Client: This site on a bacterial DsrE family protein mixes small nonpolar side chains and exposed loop backbone with acidic and basic groups. How can an antibody cover the greasy parts while satisfying the polar ones?

The target is: MEEKQEKIVYFCTSGADNAEKASICFAMANAGMALDMDVKVALQGKAVQLAQKGFTDHVPATGGFPALKKLISDYIAQGGEIHVCKPCMEERNIADSDLIEGAQVTAGGTLNIMAAASDAQMVY

The starting Fv is: VH: EVQLVQSGAEVKKPGSSVKVSCKASGYTFTGGSMHWVRQAPGQGLEWIGEISLRHGVKNYNQKFKDRATLTVDKSTSTAYMELSSLRSEDTAVYYCARQELLPFGEFGMVIWGQGTLVTVSS VL: DIQMTQSPSSVSASVGDRVTITCKASQGIDSGLAWYQQKPGKSPKLLIYAANNLASGVPSRFSDSGSGTDFTLTISSLQPEDFATYFCQQDDDHTYTFGGGTKVEIK

Predicted structure:
Amino acid sequence: MEEKQEKIVYFCTSGADNAEKASICFAMANAGMALDMDVKVALQGKAVQLAQKGFTDHVPATGGFPALKKLISDYIAQGGEIHVCKPCMEERNIADSDLIEGAQVTAGGTLNIMAAASDAQMVY
Amino acid sequence: EVQLVQSGAEVKKPGSSVKVSCKASGYTFTGGSMHWVRQAPGQGLEWIGEISLRHGVKNYNQKFKDRATLTVDKSTSTAYMELSSLRSEDTAVYYCARQELLPFGEFGMVIWGQGTLVTVSS
Amino acid sequence: DIQMTQSPSSVSASVGDRVTITCKASQGIDSGLAWYQQKPGKSPKLLIYAANNLASGVPSRFSDSGSGTDFTLTISSLQPEDFATYFCQQDDDHTYTFGGGTKVEIK
């Protein structure tokens, strides 16, 4: 049946400290968008910095992937959702206004609801 | 396999509009984006814009932002590019090109329509 | 917008020649560069993506070198089917700017 759209949530927990893992997370999210899945990306821990304005300008491409800046911009251009963990932002003194366009601030409880409502969850 | 079939050639007067269609042949109009690119006679390629097929997110070349409109009809698996206020320099072959996933999370304009000649003359 | 300057605008070459085409971006694009081949009356065909990856079915005589701003497409031994126009394109920032094209002609 073509009436069901698979729902998948990608939890990205690595930032510049492990750019390859961060890249895998967004590359898989882009693949999910290309497959017409209902994709959400949740940024937690150090990964919240990936949504900070200008941050990815300084993260070089690694692991054979495009640069994170490109991976993220491709995801947003397809209509992908980016949810940024509020407590993780607060820990790092990142204000809501510091986020790139296309990212939204999301409470931790909402991230649990997103995961529970999805068909699959992937953590990177 | 997805094929892109575009509407036929058009002759238009200056100041009018043209709407070019691009129908995906095949039974699935899945995710991803459609690009529009034009080529004036004897000239190079010029990107007009892109539209994401599921969500309708649009990005335009700034040169065309005020005159181009990209739309998608998911029910017919058809993308459209409309260009208004036509001038003679808009005479060109207009292509649709579907963005496809490539290895390592790359994308590329892999599948192209056959092109639609739009001629603008008085 | 990122401008793409391609040179030369044309080259005359014989079968078996080594042909090089350069493409320069007005700002850094990392490896966000693609090359397209277009034969007369036909749609463009993707040859190379992400600066140094051959698209499916593209012969190994095609290669790219470079990163950042300066890129070079090389055809190591020109074949009859390679007489065409070649375009570079940046895809780094969703403005998808093409170079002006290089026509490879029979000498």
């Amino acid at each position: 049946m073509e009436e069901k759209q698979e729902k998948i949530v990608y939890f990205c927990t690595s930032g510049a400290d492990n750019a390859e893992k961060a890249s895998i997370c967004f590359a898989m999210a882009n693949a999910g968008m290309a497959l017409d899945m209902d994709v959400k990306v949740a940024l937690q821990g150090k990964a919240v910095q990936l949504a900070q304005k200008g941050f990815t300008d300084h993260v070089p491409a690694t692991g054979g992937f495009p640069a994170l800046k490109k991976l993220i911009s491709d995801y947003i251009a397809q209509g992908g959702e980016i949810h940024v963990c509020k407590p993780c932002m607060e820990e790092r003194n990142i204000a809501d206004s510091d986020l790139i366009e296309g990212a939204q601030v999301t409470a931790g409880g909402t991230l649990n609801i997103m995961a529970a409502a999805s068909d699959a969850q992937m953590v990177y | 396999e997805v094929q892109l079939v575009q509407s036929g050639a058009e002759v238009k007067k200056p100041g009018s509009s043209v709407k070019v269609s691009c129908k995906a042949s095949g039974y699935t109009f899945t995710g991803g984006s459609m690009h529009w690119v034009r080529q004036a006679p004897g000239q190079g390629l010029e990107w007009i814009g892109e539209i994401s097929l599921r969500h309708g997110v649009k990005n335009y070349n700034q040169k065309f932002k005020d005159r181009a409109t990209l739309t998608v009809d998911k029910s017919t698996s058809t993308a459209y590019m409309e260009l208004s206020s036509l001038r003679s320099e808009d005479t060109a072959v207009y292509y649709c090109a579907r963005q496809e996933l490539l290895p390592f999370g790359e994308f590329g304009m892999v599948i192209w329509g056959q092109g639609t000649l739009v001629t603008v003359s008085s | 917008d990122i401008q793409m300057t391609q040179s030369p605008s044309s080259v005359s070459a014989s079968v078996g020649d080594r042909v090089t085409i350069t493409c320069k971006a007005s700002q850094g694009i990392d490896s966000g560069l693609a090359w397209y081949q277009q034969k007369p009356g036909k749609s463009p065909k993707l040859l190379i993506y992400a600066a140094n990856n051959l698209a499916s079915g593209v012969p190994s005589r095609f290669s790219d070198s470079g990163s950042g701003t300066d890129f070079t497409l090389t055809i190591s031994s020109l074949q009859p089917e390679d007489f065409a126009t070649y375009f570079c394109q940046q895809d780094d920032d969703h403005t998808y700017t093409f170079g002006g094209g290089t026509k490879v002609e029979i000498k």

Consultant: All binding effects here are estimated from modelled structures, and none has been tested experimentally. HC and LC denote the antibody's heavy and light chains, each numbered sequentially. Every mutant is compared with the parent, the best design so far.

Client: What happens with HC p.Ser33Thr plus LC p.Asp30Ile?

Consultant: Computed binding is about the same, so the parent stays. HC position 33, in CDR-H1, only grazes target Gln78 with either side chain. In CDR-L1, the isoleucine brushes target Ala67, as the aspartate does, and also Asp57. Elsewhere, HC Thr30 gains a hydrogen bond to target Asp36, while LC His94 loses one to the backbone of target Ser73.

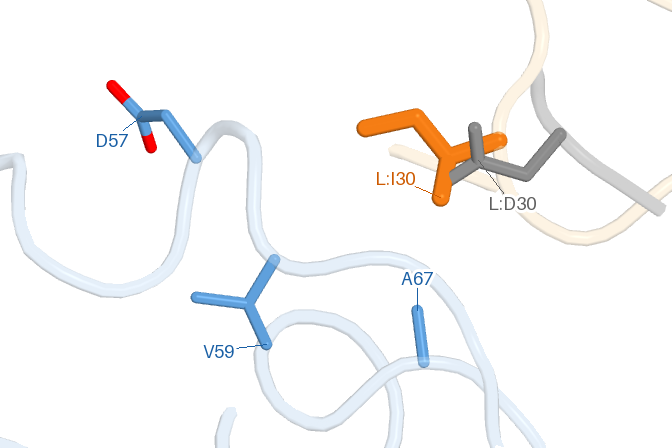
LC p.Asp30Ile, with the old side chain gray, the new one orange, and target Asp57, Val59 and Ala67 blue. In every panel, a dashed line is a polar contact in that particular model; some don't hold up in repeat predictions, and the text doesn't count them.

Client: And HC p.Gly31Thr with LC p.His94Thr?

Consultant: This mutant is expected to be a far weaker binder and is dropped. In the parent, HC Gly31 lies near target Met33, Ala34 and Asp36, while LC His94 in CDR-L3 hydrogen-bonds to target Ser73 and Asp74. The mutant cannot be placed reliably, and this pairing cannot separate the two effects.

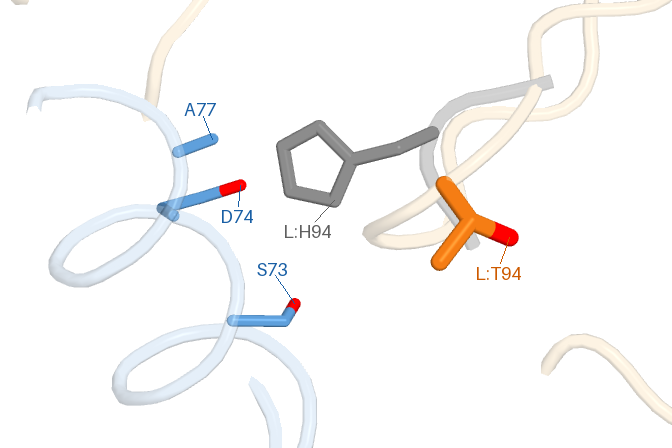
LC p.His94Thr overlaid on the parent's pose, with target Ser73, Asp74 and Ala77.

Client: What about HC p.Leu101Gly?

Consultant: The modelled interface deteriorates sharply. This CDR-H3 leucine rests against target Ala31 and Ala34, and without it no dependable binding pose emerges. Glycine probably both uncovers the alanines and loosens the loop, so leucine stays.

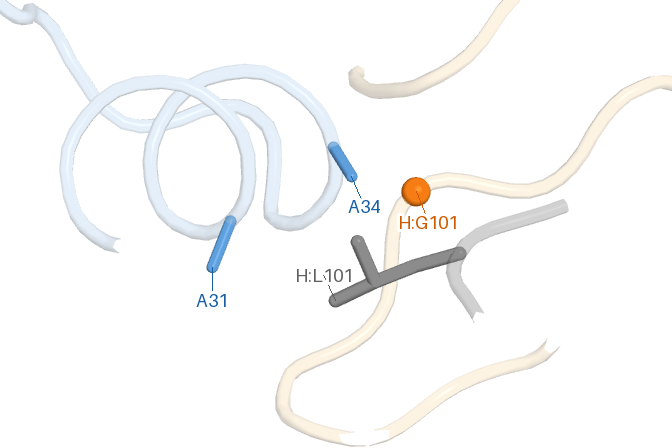
HC p.Leu101Gly overlaid on the parent's pose, with target Ala31 and Ala34.

Client: How does HC p.Glu106Phe fare?

Consultant: Computed binding goes up, making this the new parent. The CDR-H3 glutamate lies against target Pro66, whereas phenylalanine reaches Phe65 as well. An aromatic ring plausibly suits that nonpolar loop better than a carboxylate. HC Thr30 also gains a hydrogen bond to target Asp36.

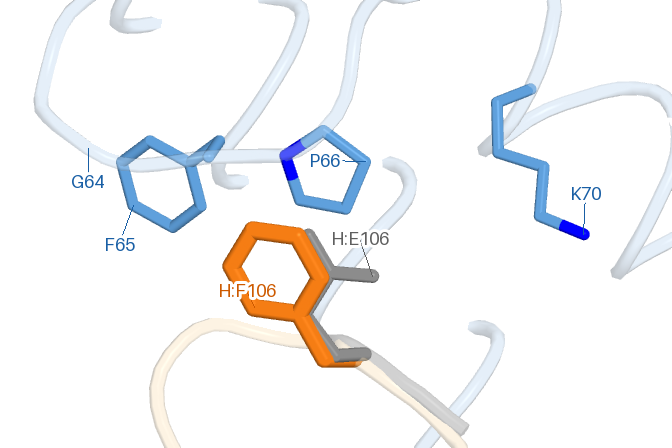
HC p.Glu106Phe beside target Gly64, Phe65, Pro66 and Lys70.

Client: And LC p.Asp92Tyr?

Consultant: It is predicted to be helpful and is carried forward. Both old and new residues in CDR-L3 merely skim target Lys70, so the contacts do not explain the gain.

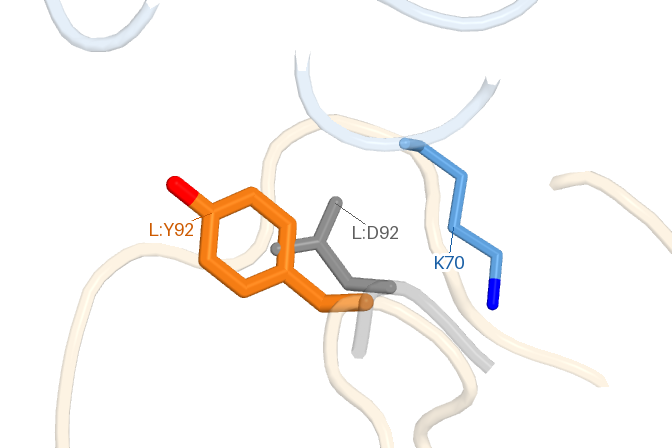
LC p.Asp92Tyr beside target Lys70.

Client: What does LC p.Tyr96Arg do?

Consultant: The modelled interaction gets weaker, so tyrosine stays. This CDR-L3 residue lightly touches target Lys70 and Asp74. Arginine forms a salt bridge with Asp74 but brings its positive charge close to Lys70. That repulsion may outweigh both the new bridge and one gained between LC Asp91 and target Lys70.

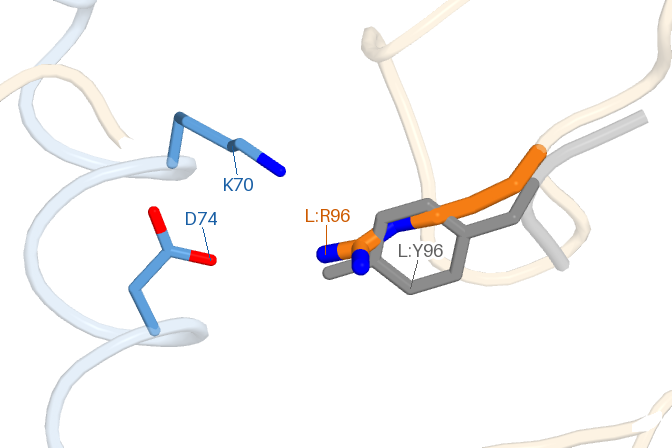
LC p.Tyr96Arg with target Lys70 and Asp74.

Client: How about HC p.Arg54Leu?

Consultant: Computed binding goes down steeply, and the parent is retained. The CDR-H2 arginine leans on target Gln5 and forms a salt bridge with Asp36, while leucine hardly reaches either. Losing the charge pair is the likely cost, despite added packing between HC Leu101 and target Ala34.

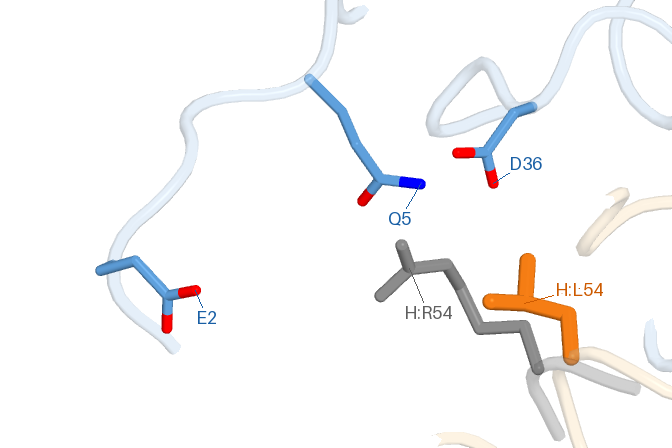
HC p.Arg54Leu with target Glu2, Gln5 and Asp36.

Client: What about LC p.His94Thr alone?

Consultant: It is predicted to be harmful and is left out. Histidine nestles against target Ser73 and Asp74 and hydrogen-bonds to both, whereas the shorter threonine holds no lasting contact. The loss is milder than in the earlier double mutant, suggesting that HC p.Gly31Thr adds harm there, although the parents differ.

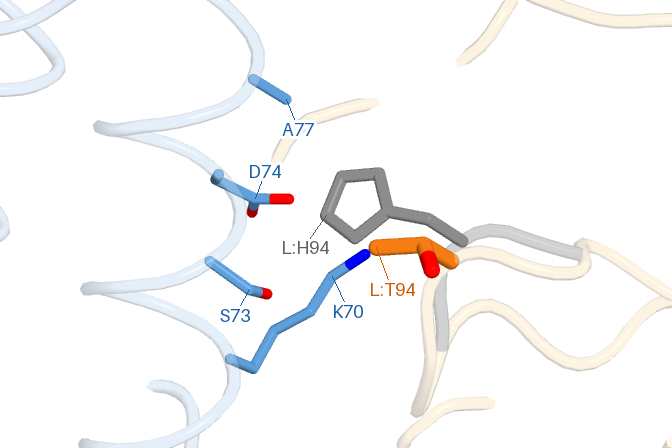
LC p.His94Thr with target Lys70, Ser73, Asp74 and Ala77.

Client: And HC p.Arg54His?

Consultant: The mutant is expected to be a weaker binder, so arginine remains. A hydrogen bond to target Asp36 replaces the salt bridge, and the packing against target Gln5 disappears. Histidine costs less than leucine, which suggests that a polar contact partly makes up for the charge pair.

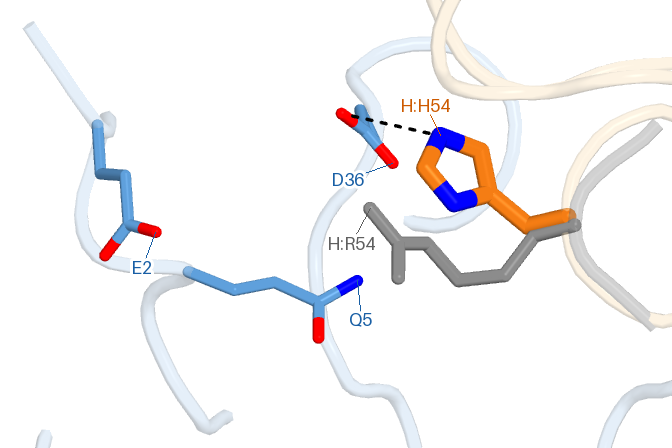
HC p.Arg54His with target Glu2, Gln5 and Asp36.

Client: What comes of HC p.Phe107Asp with LC p.Tyr96Val?

Consultant: The modelled interface deteriorates greatly, and neither is kept. In the parent, HC Phe107 in CDR-H3 presses against target Asn30 and Asp74, with LC Tyr96 near Lys70 and Asp74. The mutant has no trustworthy pose. Replacing a ring with an acid beside target Asp74 could cost packing and add repulsion, but the valine may contribute too.

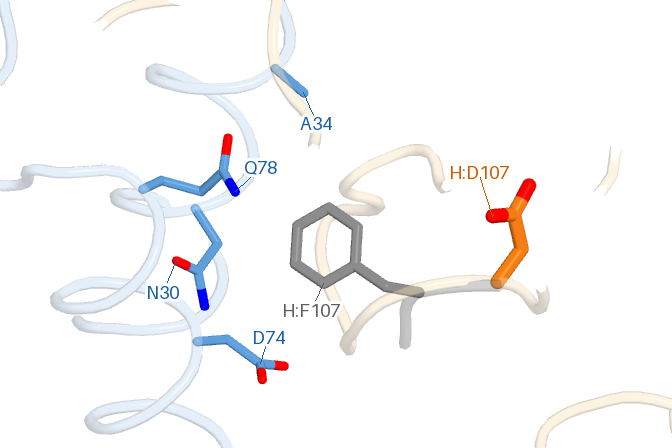
HC p.Phe107Asp overlaid on the parent's pose, with target Asn30, Ala34, Asp74 and Gln78.

Client: What about HC p.Glu50Arg?

Consultant: Computed binding goes down, leaving the parent in place. The CDR-H2 glutamate scarcely meets target Ala77, whereas arginine packs against it and hydrogen-bonds to its backbone. HC Ser33, HC Leu101 and LC Asp91 also gain contacts, but LC His94 loses its hydrogen bond to target Asp74. That loss may matter more than the additions.

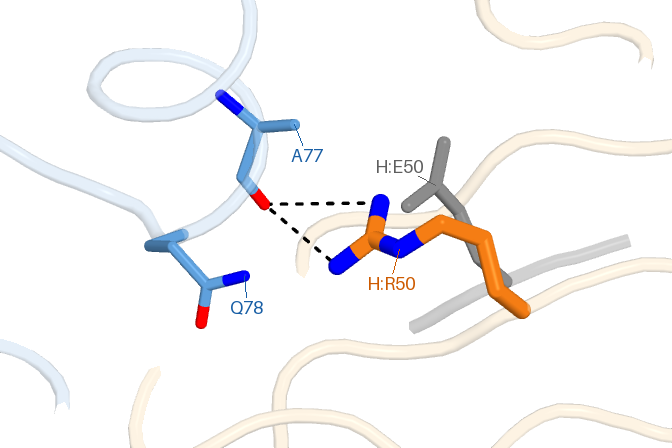
HC p.Glu50Arg with target Ala77 and Gln78.

Client: And HC p.Phe104Gly together with HC p.Phe106Ala?

Consultant: The pair is predicted to be harmless, but offers no clear gain and is not adopted. The CDR-H3 rings cover target Gly64, Phe65 and Pro66, which the small replacements only brush. HC Phe107 gains packing against target Gln78, which might compensate. Given the earlier gain at HC position 106, removing glutamate may matter as much as adding a ring.

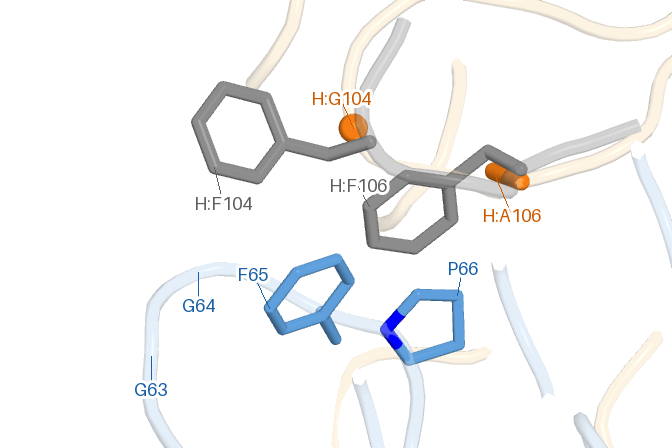
HC p.Phe104Gly and HC p.Phe106Ala with target Gly63, Gly64, Phe65 and Pro66.

Client: How do HC p.Ser33Asn and LC p.Ser31Asn fare together?

Consultant: The modelled interface improves, and both enter the parent. HC Ser33 only grazes target Ala77 and Gln78, while asparagine hydrogen-bonds to the Ala77 backbone and packs against Gln78. In CDR-L1, Ser31 has no stable contact, but asparagine bonds to the backbone of target Phe65. The longer amides seem to reach backbone that serine cannot, though neither can be credited alone. HC Phe107 also gains packing against target Ala34 and Gln78, and LC Asp30 gains a hydrogen bond to the backbone of target Ala61.

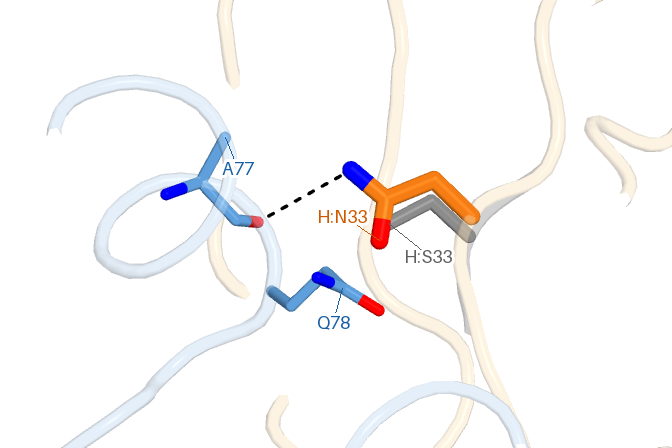
HC p.Ser33Asn with target Ala77 and Gln78.

Client: What does LC p.Asp91Asn change?

Consultant: Computed binding holds roughly steady, so the parent stays. Either CDR-L3 residue hydrogen-bonds to target Lys70 through its own backbone, which may explain why the charge is dispensable here.

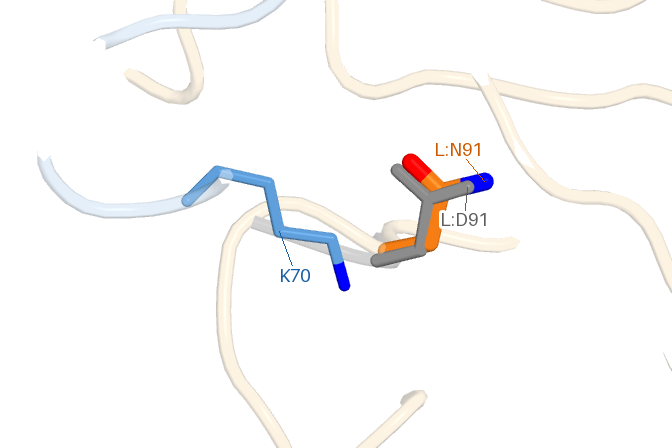
LC p.Asp91Asn beside target Lys70.

Client: And LC p.Asp30Tyr?

Consultant: The modelled interaction is about as strong as before, and aspartate is kept. Tyrosine gives up the hydrogen bond to the backbone of target Ala61 but extends its packing from Ala61 to Pro60 and Ala67, apparently an even trade.

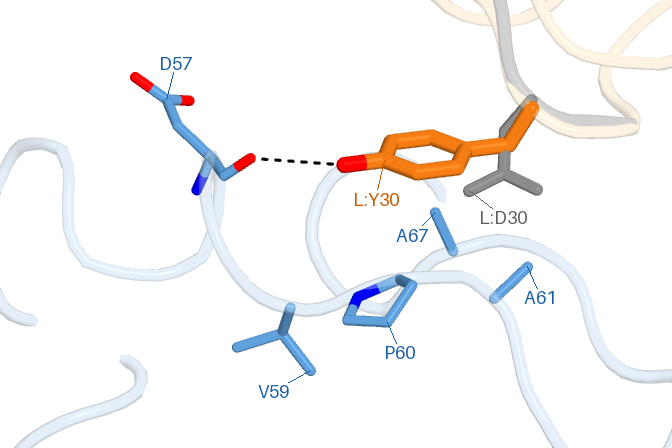
LC p.Asp30Tyr with target Asp57, Val59, Pro60, Ala61 and Ala67.

Client: Which design is best overall?

Consultant: The one carrying HC p.Ser33Asn, HC p.Glu106Phe, LC p.Ser31Asn and LC p.Asp92Tyr. It is expected to be a far stronger binder than the start, and its interface is modelled with confidence.

Its sequence is: VH: EVQLVQSGAEVKKPGSSVKVSCKASGYTFTGGNMHWVRQAPGQGLEWIGEISLRHGVKNYNQKFKDRATLTVDKSTSTAYMELSSLRSEDTAVYYCARQELLPFGFFGMVIWGQGTLVTVSS VL: DIQMTQSPSSVSASVGDRVTITCKASQGIDNGLAWYQQKPGKSPKLLIYAANNLASGVPSRFSDSGSGTDFTLTISSLQPEDFATYFCQQDYDHTYTFGGGTKVEIK

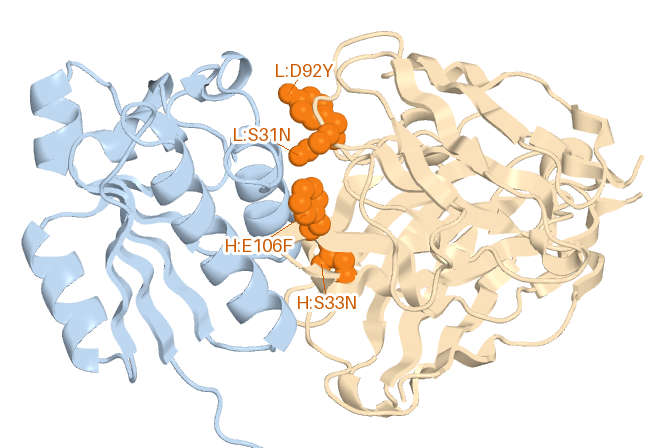
The final complex, with the target pale blue, the binder pale orange, and side chains that differ from the start as orange spheres.

Client: So what does this target want from a binder?

Consultant: The predictions favor arginine at HC 54 for target Asp36, leucine at HC 101 over target Ala31, and histidine at LC 94 for target Ser73 and Asp74. Paired substitutions also support an aromatic ring at HC 107 and backbone-binding asparagines at HC 33 and LC 31. Phenylalanine is preferred to glutamate at HC 106, and tyrosine to aspartate at LC 92, although the rings at HC 104 and 106 can be removed together at little predicted cost. LC 30 and 91 tolerate the alternatives tried.

The models argue against shortening HC 54, HC 101 or LC 94, and probably against an acid facing target Asp74. They also disfavor arginine at LC 96, beside target Lys70, or at HC 50, even though it adds contacts at both positions.